# Substitutions in a nanobody directed at an ArsR/SmtB family transcription factor

The target is an ArsR/SmtB family transcription factor from Actinomycetes.

Target sequence: MHFIAGDWEQRPGVPQSLIRDRLAAIAEPGRFEMCRHLLGEPITTSELAKRMGVSEPQVSRHLKRLRQVGLVTSRREGRMIYHRLHPQLVLSLGSDVLTAIMR

Starting nanobody, numbered sequentially along the chain: DVQLVESGGGLVNPGGSLRLSCAASGRDLSTHVFGWFRQAPGKEREFVVAILYNGPLYDAVSLEGRFTISRDNAKNTVYLQINSLRPEDTAVYYCASVRLDNLILYDDPESYDYWGQGTLVTVSS

Predicted complex (target, then binder):
């Protein structure tokens, strides 16, 4: 099977190492489940821990991993820190993987 | 280490537009987050917008959609398009960057390690 060059050759490529790190970050079952809760409105660490029934330190470790690959970001609003998953970056993962494999 | 040089500032009339540029140099820029901040006279530096290698990290751009960030990875340049300029937009605009794996709060200036010298935007009143 052979992919023909075209629009895919001209797409800006995400670094291969970042693509693999993003896949590894999401593949862990706890972080995959966590992404369900991060997809909606921005959410705090304590509320996330409550919804998942796990400790806040465990949530913080998972959030750190997801932040380090850019799938989750955090911001301060007032006195609270809120986290959210970036759906556009998750949506692009499939095409990013295909583009990286082609090269 | 990363070096950042902003350009494109100047004097504009209200309602006008400007495009600011931030030329970046350094190693491993593809894993850096770039942000635009601004500082009006007598005010603290405030967050405007940020971008990853492959997409923006803003949903907190609350300036009525007048600010658009983009990135040209081939030129290692980040752009800030500012439309419908108002006197309140008068400020020094700064480009900043940080490695993605070191970013904690994307809208906090203390999260960013590298800063440009700034470019002045003046909107006549």
């Amino acid at each position: 099977m052979h992919f023909i060059a075209g629009d895919w050759e001209q797409r800006p490529g995400v670094p291969q190492s970042l693509i693999r790190d993003r896949l590894a970050a999401i593949a862990e079952p706890g972080r995959f489940e966590m992404c369900r809760h991060l997809l909606g409105e921005p959410i705090t660490t304590s509320e996330l821990a409550k919804r998942m029934g796990v400790s806040e330190p465990q949530v913080s470790r998972h959030l750190k991993r997801l932040r380090q690959v850019g799938l989750v970001t955090s911001r301060r609003e007032g006195r609270m820190i809120y986290h959210r998953l970036h759906p556009q970056l998750v949506l692009s993962l499939g095409s990013d993987v295909l583009t990286a494999i082609m090269r | 280490d990363v070096q950042l040089v902003e350009s494109g500032g100047g004097l504009v009339n209200p309602g006008g537009s400007l495009r600011l540029s931030c030329a970046a140099s350094g190693r491993d820029l593809s894993t850096h987050v770039f942000g635009w901040f601004r500082q009006a006279p007598g005010k603290e530096r405030e967050f405007v917008v940020a971008i990853l290698y492959n997409g923006p990290l803003y949903d907190a751009v609350s300036l009525e959609g007048r600010f658009t960030i983009s990135r040209d990875n081939a030129k290692n340049t980040v752009y800030l398009q500012i439309n419908s300029l108002r006197p309140e937009d008068t400020a020094v605009y700064y480009c900043a960057s940080v490695r993605l794996d070191n970013l904690i709060l994307y809208d906090d200036p203390e999260s960013y390690d590298y800063w440009g010298q700034g470019t002045l935007v003046t909107v006549s009143s």

All structures and outcomes described here are computational predictions, not experimental measurements.

## 1. D101N

The first mutant of the starting design, which serves as the current lead, replaces D101, a CDR3 residue resting against the target's Q68. In terms of predicted binding, D101N makes the nanobody far inferior to the lead. No reliable binding mode emerges. Asparagine keeps the shape of aspartate, so the lost charge may matter, although the contact with neutral Q68 does not explain why.

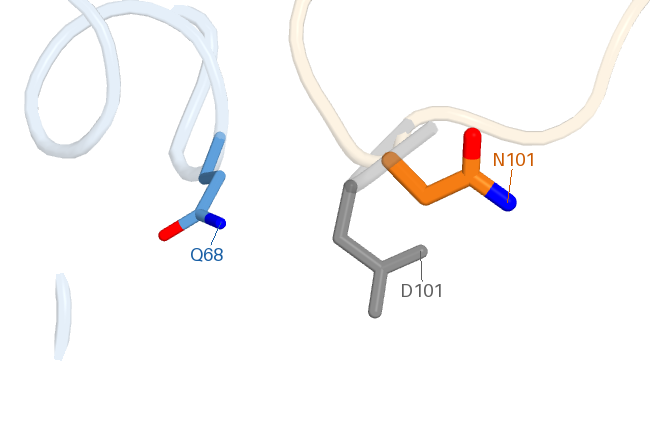
D101N beside the target's Q68, with the old side chain in gray, the new one in orange and target residues in blue. Throughout, dashed lines are the polar contacts of just the one model drawn; some don't hold up in repeat predictions, and the text doesn't count them.

## 2. L57Y and L100M

The binder's L57, in CDR2, lies against target residues T73 and H86, while L100, in CDR3, covers L18, V69 and G70. Should L57Y and L100M be made together, recognition of the target is expected to deteriorate sharply. The mutant cannot be placed on the target with confidence. A bulky ring or a more flexible chain could each spoil a fit suited to leucine, but their effects cannot be separated.

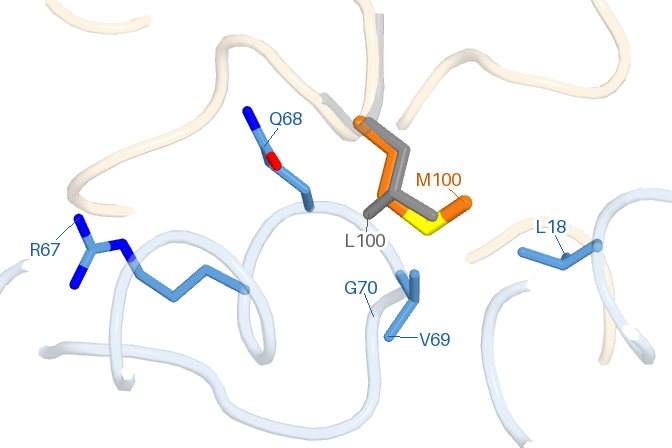
L100M with target residues L18, R67, Q68, V69 and G70.

## 3. S30T and L103R

S30 in CDR1 only grazes the target's P15, and L103 in CDR3 has similarly slight contact with its R67. In comparison to the current lead, the binder carrying S30T and L103R shows a large predicted loss of affinity. Its position on the target becomes uncertain. Repulsion between the new arginine and R67 is conceivable, but the old contacts explain little and neither substitution is isolated.

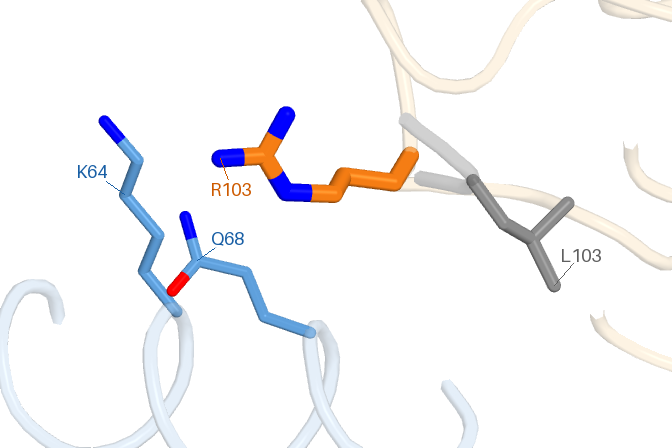
L103R with target residues K64 and Q68.

## 4. Y53I and L100R

Y53 in CDR2 hydrogen-bonds to the backbone of the target's G13 and leans on V14 and P15, while the binder's L100 occupies the L18, V69 and G70 patch. Grafting Y53I and L100R onto the current lead greatly loosens its modelled grip. No credible complex results. Isoleucine cannot make the tyrosine's hydrogen bond, and arginine brings charge to a nonpolar surface, so either could contribute.

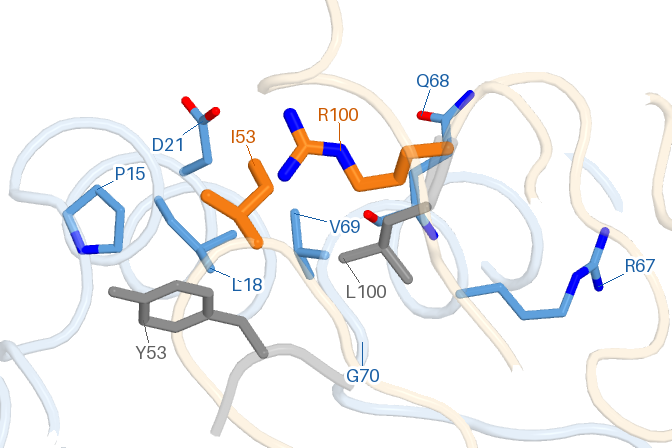
Y53I and L100R with target residues including P15, L18, V69 and G70.

## 5. L57I and L100R

This mutant pairs L100R, at the same nonpolar patch, with L57I, at the contact with the target's T73 and H86. The computed verdict is that the pair is strongly destabilizing for binding. Again the binding mode is unresolved. All three mutants lacking L100 fare badly, suggesting that the patch prefers leucine, though each carries a second substitution.

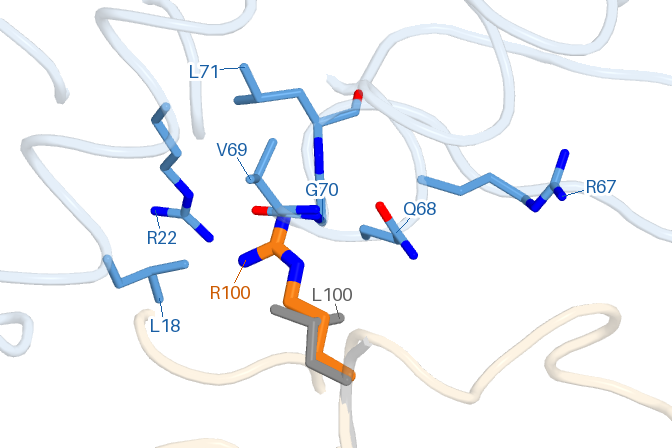
L100R laid onto the earlier design's pose, near target residues L18, R22, V69 and G70.

## 6. L105I

L105 in CDR3 sits against S74, R75 and I81 in the target's strands. As far as predicted binding goes, L105I leaves the nanobody inferior to the current lead. I105 still reaches R75 and I81 but exchanges S74 for R76, and the binder's Y53 gains packing against G13. Branching closer to the backbone probably suits this surface less well, even with hydrophobicity preserved.

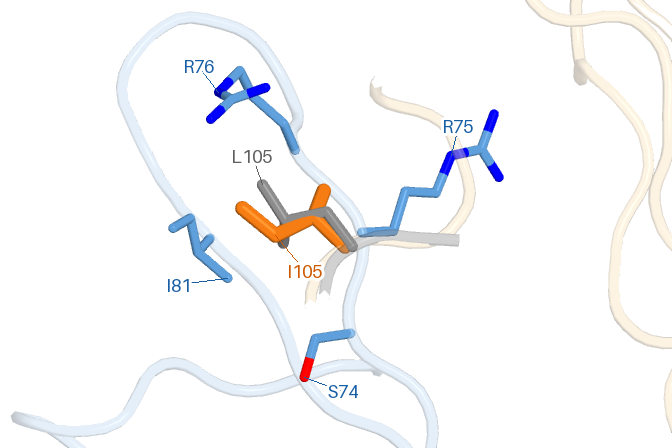
L105I with target residues S74, R75, R76 and I81.

## 7. D107N

D107 in CDR3 lies along the target's R75 and forms a salt bridge with it. Should D107N be made, recognition is predicted to improve greatly, and this mutant becomes the current lead.

N107 gives up the salt bridge, stays against R75 and gains a hydrogen bond to the backbone of R76. Elsewhere, the binder's N54 loses contact with V14, and its L57 with H86. Unlike a carboxylate, an amide can donate a hydrogen bond, and a well-placed bond to the backbone may be worth more than pairing with a flexible arginine.

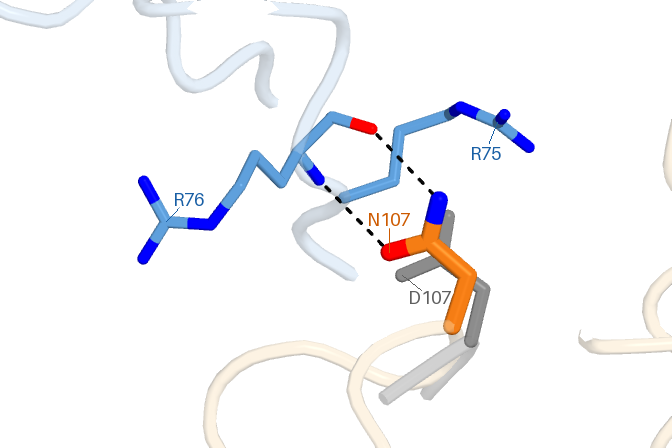
D107N with target residues R75 and R76.

## 8. Y106W

In the new lead, Y106 of CDR3 spans the target's T73, S74 and R75, making a backbone-to-backbone hydrogen bond with S74 and another hydrogen bond to R75. Relative to that lead, the binder carrying Y106W shows a steep drop in computed affinity. W106 retains the backbone bond and the T73 contact, but loses the packing on S74 and both interactions with R75. The larger indole apparently cannot lie along the strand as tyrosine does.

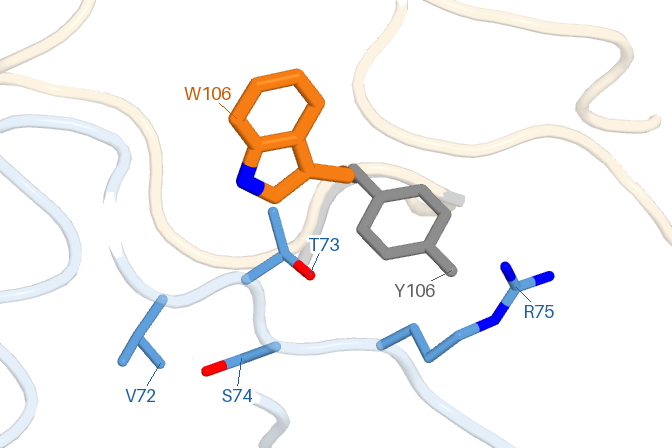
Y106W with target residues V72, T73, S74 and R75.

## 9. L103D

The binder's L103, which just brushes the target's R67, is now changed alone. Introducing L103D into the current lead is expected to loosen its grip considerably. D103 forms a salt bridge with R67, and D101 gains a backbone hydrogen bond to Q68. However, the nanobody shifts, separating its L100 from L18 and its L105 from R75. The new polar contacts seem not to repay the lost packing. Since the mutant containing L103R also fares poorly, leucine may help to shape the loop.

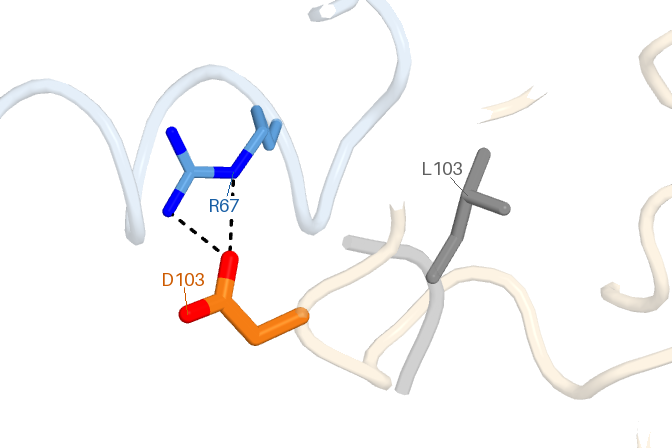
L103D beside the target's R67, with the old binder laid onto the new pose.

## 10. N107Q

The binder's N107 rests on the target's R75 and hydrogen-bonds to the R76 backbone. Lengthening it through N107Q is judged, by prediction, to be severely destabilizing for binding. No dependable docked arrangement is found. Glutamine offers the same amide one methylene further out, so reach probably matters as much as the functional group.

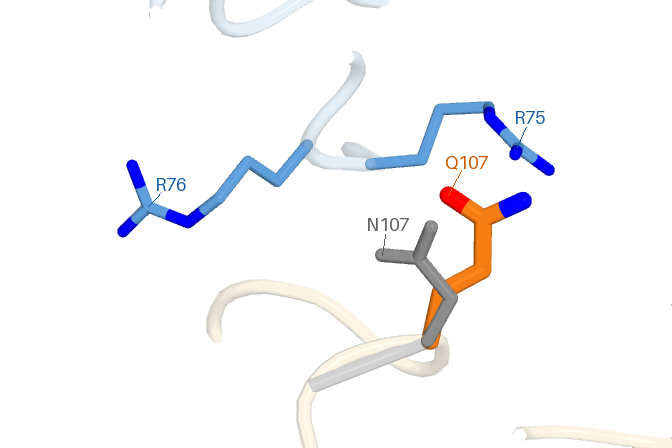
N107Q laid onto the earlier design's pose, beside target residues R75 and R76.

## 11. Y106R

This mutant returns to Y106, the binder's ring lying across target residues T73 to R75. For binding the target, Y106R presumably makes the nanobody much inferior to the current lead. The model cannot settle on a complex. Arginine removes the flat ring and puts positive charge near R75. Taken with Y106W, this suggests a need for tyrosine's particular size and polarity.

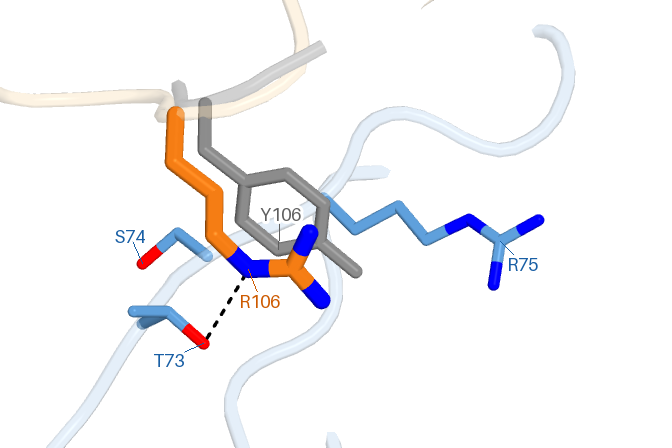
Y106R with target residues T73, S74 and R75.

## 12. N107W

Here tryptophan replaces the binder's N107, the small amide touching R75 and the R76 backbone. With N107W in place, modelled recognition of the target deteriorates markedly. The mutant has no well-defined placement. An indole is probably too large for this close approach to the strand, and is unlikely to reproduce asparagine's hydrogen-bond geometry.

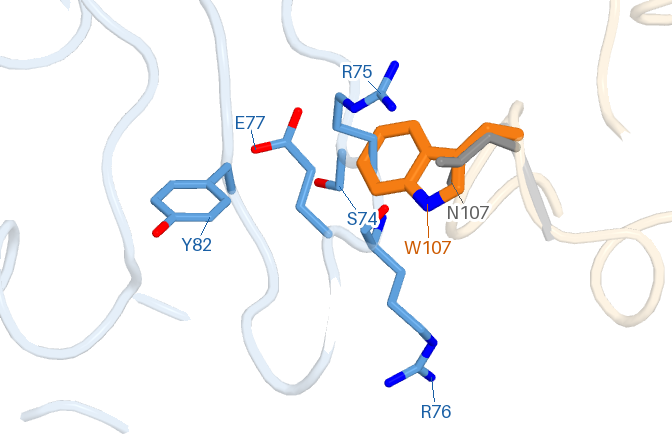
N107W laid onto the earlier design's pose, among target residues S74, R75, R76, E77 and Y82.

## 13. Y53E and I104E

The binder's Y53 contacts the target loop from G13 to P15, whereas I104 in CDR3 only skims R67 and S74. In comparison to the current lead, the binder carrying Y53E and I104E shows a predicted gain in affinity, and both substitutions are carried forward.

E53 keeps the V14 contact, relinquishes G13 and P15, and forms a salt bridge with the target's R22. E104 remains as peripheral as its predecessor, and the binder's D101 leaves Q68. The salt bridge is a plausible cause, but added negative charge at either position could suit this arginine-rich surface, so neither substitution can be credited alone.

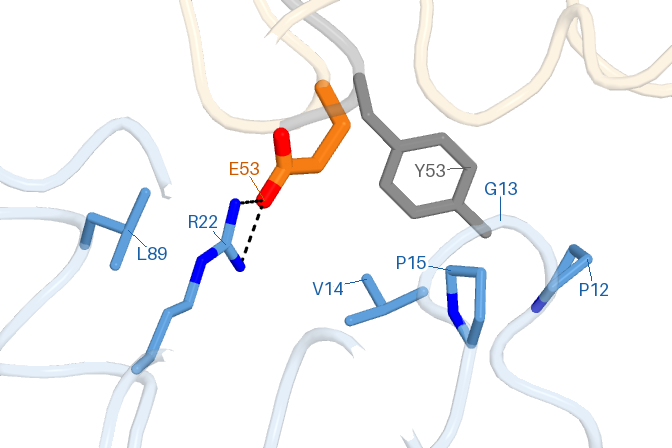
Y53E with target residues including G13, V14, P15 and R22.

## 14. N107M

In the updated lead, methionine is tried in place of N107, the partner of the target's R75 and R76. Grafting N107M onto this binder is predicted to weaken its hold drastically. No convincing bound structure is obtained. The methionine side chain cannot donate a hydrogen bond and, like glutamine and tryptophan, is larger than asparagine. The series points to a site that favors a short, neutral donor.

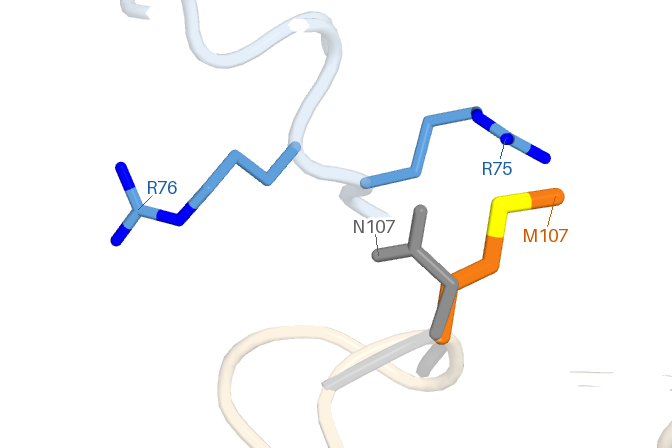
N107M laid onto the earlier design's pose, beside target residues R75 and R76.

## 15. G55V

G55 in CDR2 has no side chain and makes no consistent contact with the target. The computed verdict on G55V is that it stabilizes binding, and the mutant becomes the current lead.

V55 nestles against the target's H86, Q88 and L89. Nearby, the binder's L52 now reaches G70 and its E53 meets L89. Valine probably fills unused space with nonpolar surface, and may also steady the loop so that its neighbors make contact.

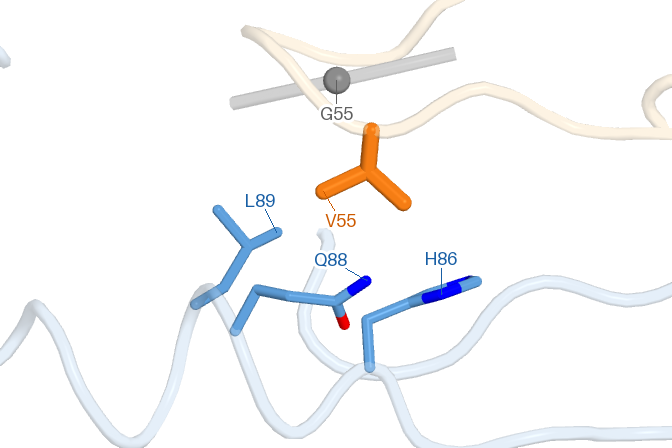
G55V with target residues H86, Q88 and L89.

## 16. T31D

T31 in CDR1 rests against the target's P15. In terms of expected binding, T31D puts the nanobody roughly on par with the current lead, which is retained. D31 has no persistent contact with the target. The P15 contact therefore seems to contribute little, and the extra negative charge finds no partner.

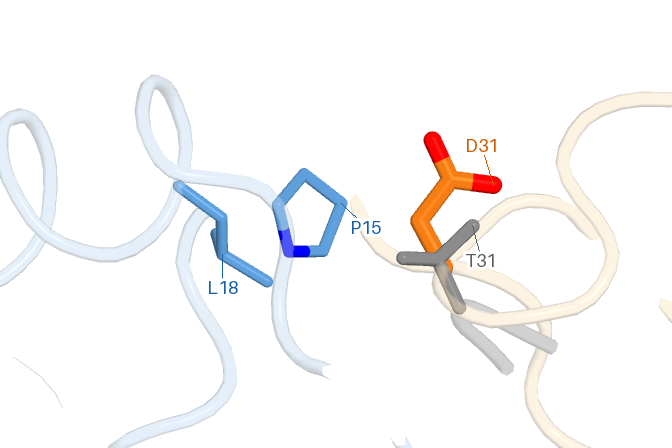
T31D with target residues P15 and L18.

## The final design and what the target favors

The best design overall carries Y53E, G55V, I104E and D107N. It is predicted to bind far better than the starting nanobody, and its interface is modelled with confidence.

Final sequence: DVQLVESGGGLVNPGGSLRLSCAASGRDLSTHVFGWFRQAPGKEREFVVAILENVPLYDAVSLEGRFTISRDNAKNTVYLQINSLRPEDTAVYYCASVRLDNLELYNDPESYDYWGQGTLVTVSS

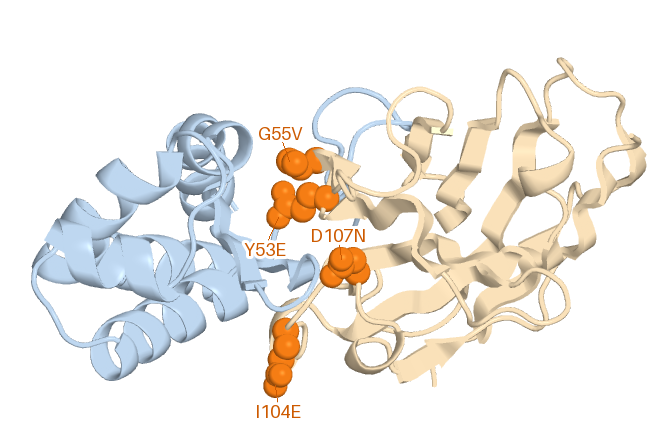
The final complex, with the target in pale blue, the binder in pale orange and the side chains that differ from the start as orange spheres.

The predictions favor a CDR3 closely fitted to the target's strand from T73 to R76. In the binder, this means leucine at 105, which also reaches I81, tyrosine at 106, whose backbone pairs with S74, and asparagine at 107, bonded to the R76 backbone. D108 adds a salt bridge to R76 and L100 covers the nonpolar patch of L18, V69 and G70, although neither is tested alone.

In CDR2, the models favor a compact hydrophobic residue at 55 against the target's H86, Q88 and L89, flanked by L52 on G70 and L57 on T73. Glutamate at 53, introduced together with E104, bridges to both R11 and R22 in the final complex. Position 31 appears more tolerant.

The predictions discourage larger side chains at 107, tryptophan or arginine at 106, isoleucine at 105, asparagine at 101 and, less certainly, any departure from leucine at 100. They also favor charge pairing only where it preserves the fit: the salt bridge from D103 comes with displaced packing, while position 107 does better with a backbone hydrogen bond than with its original salt bridge.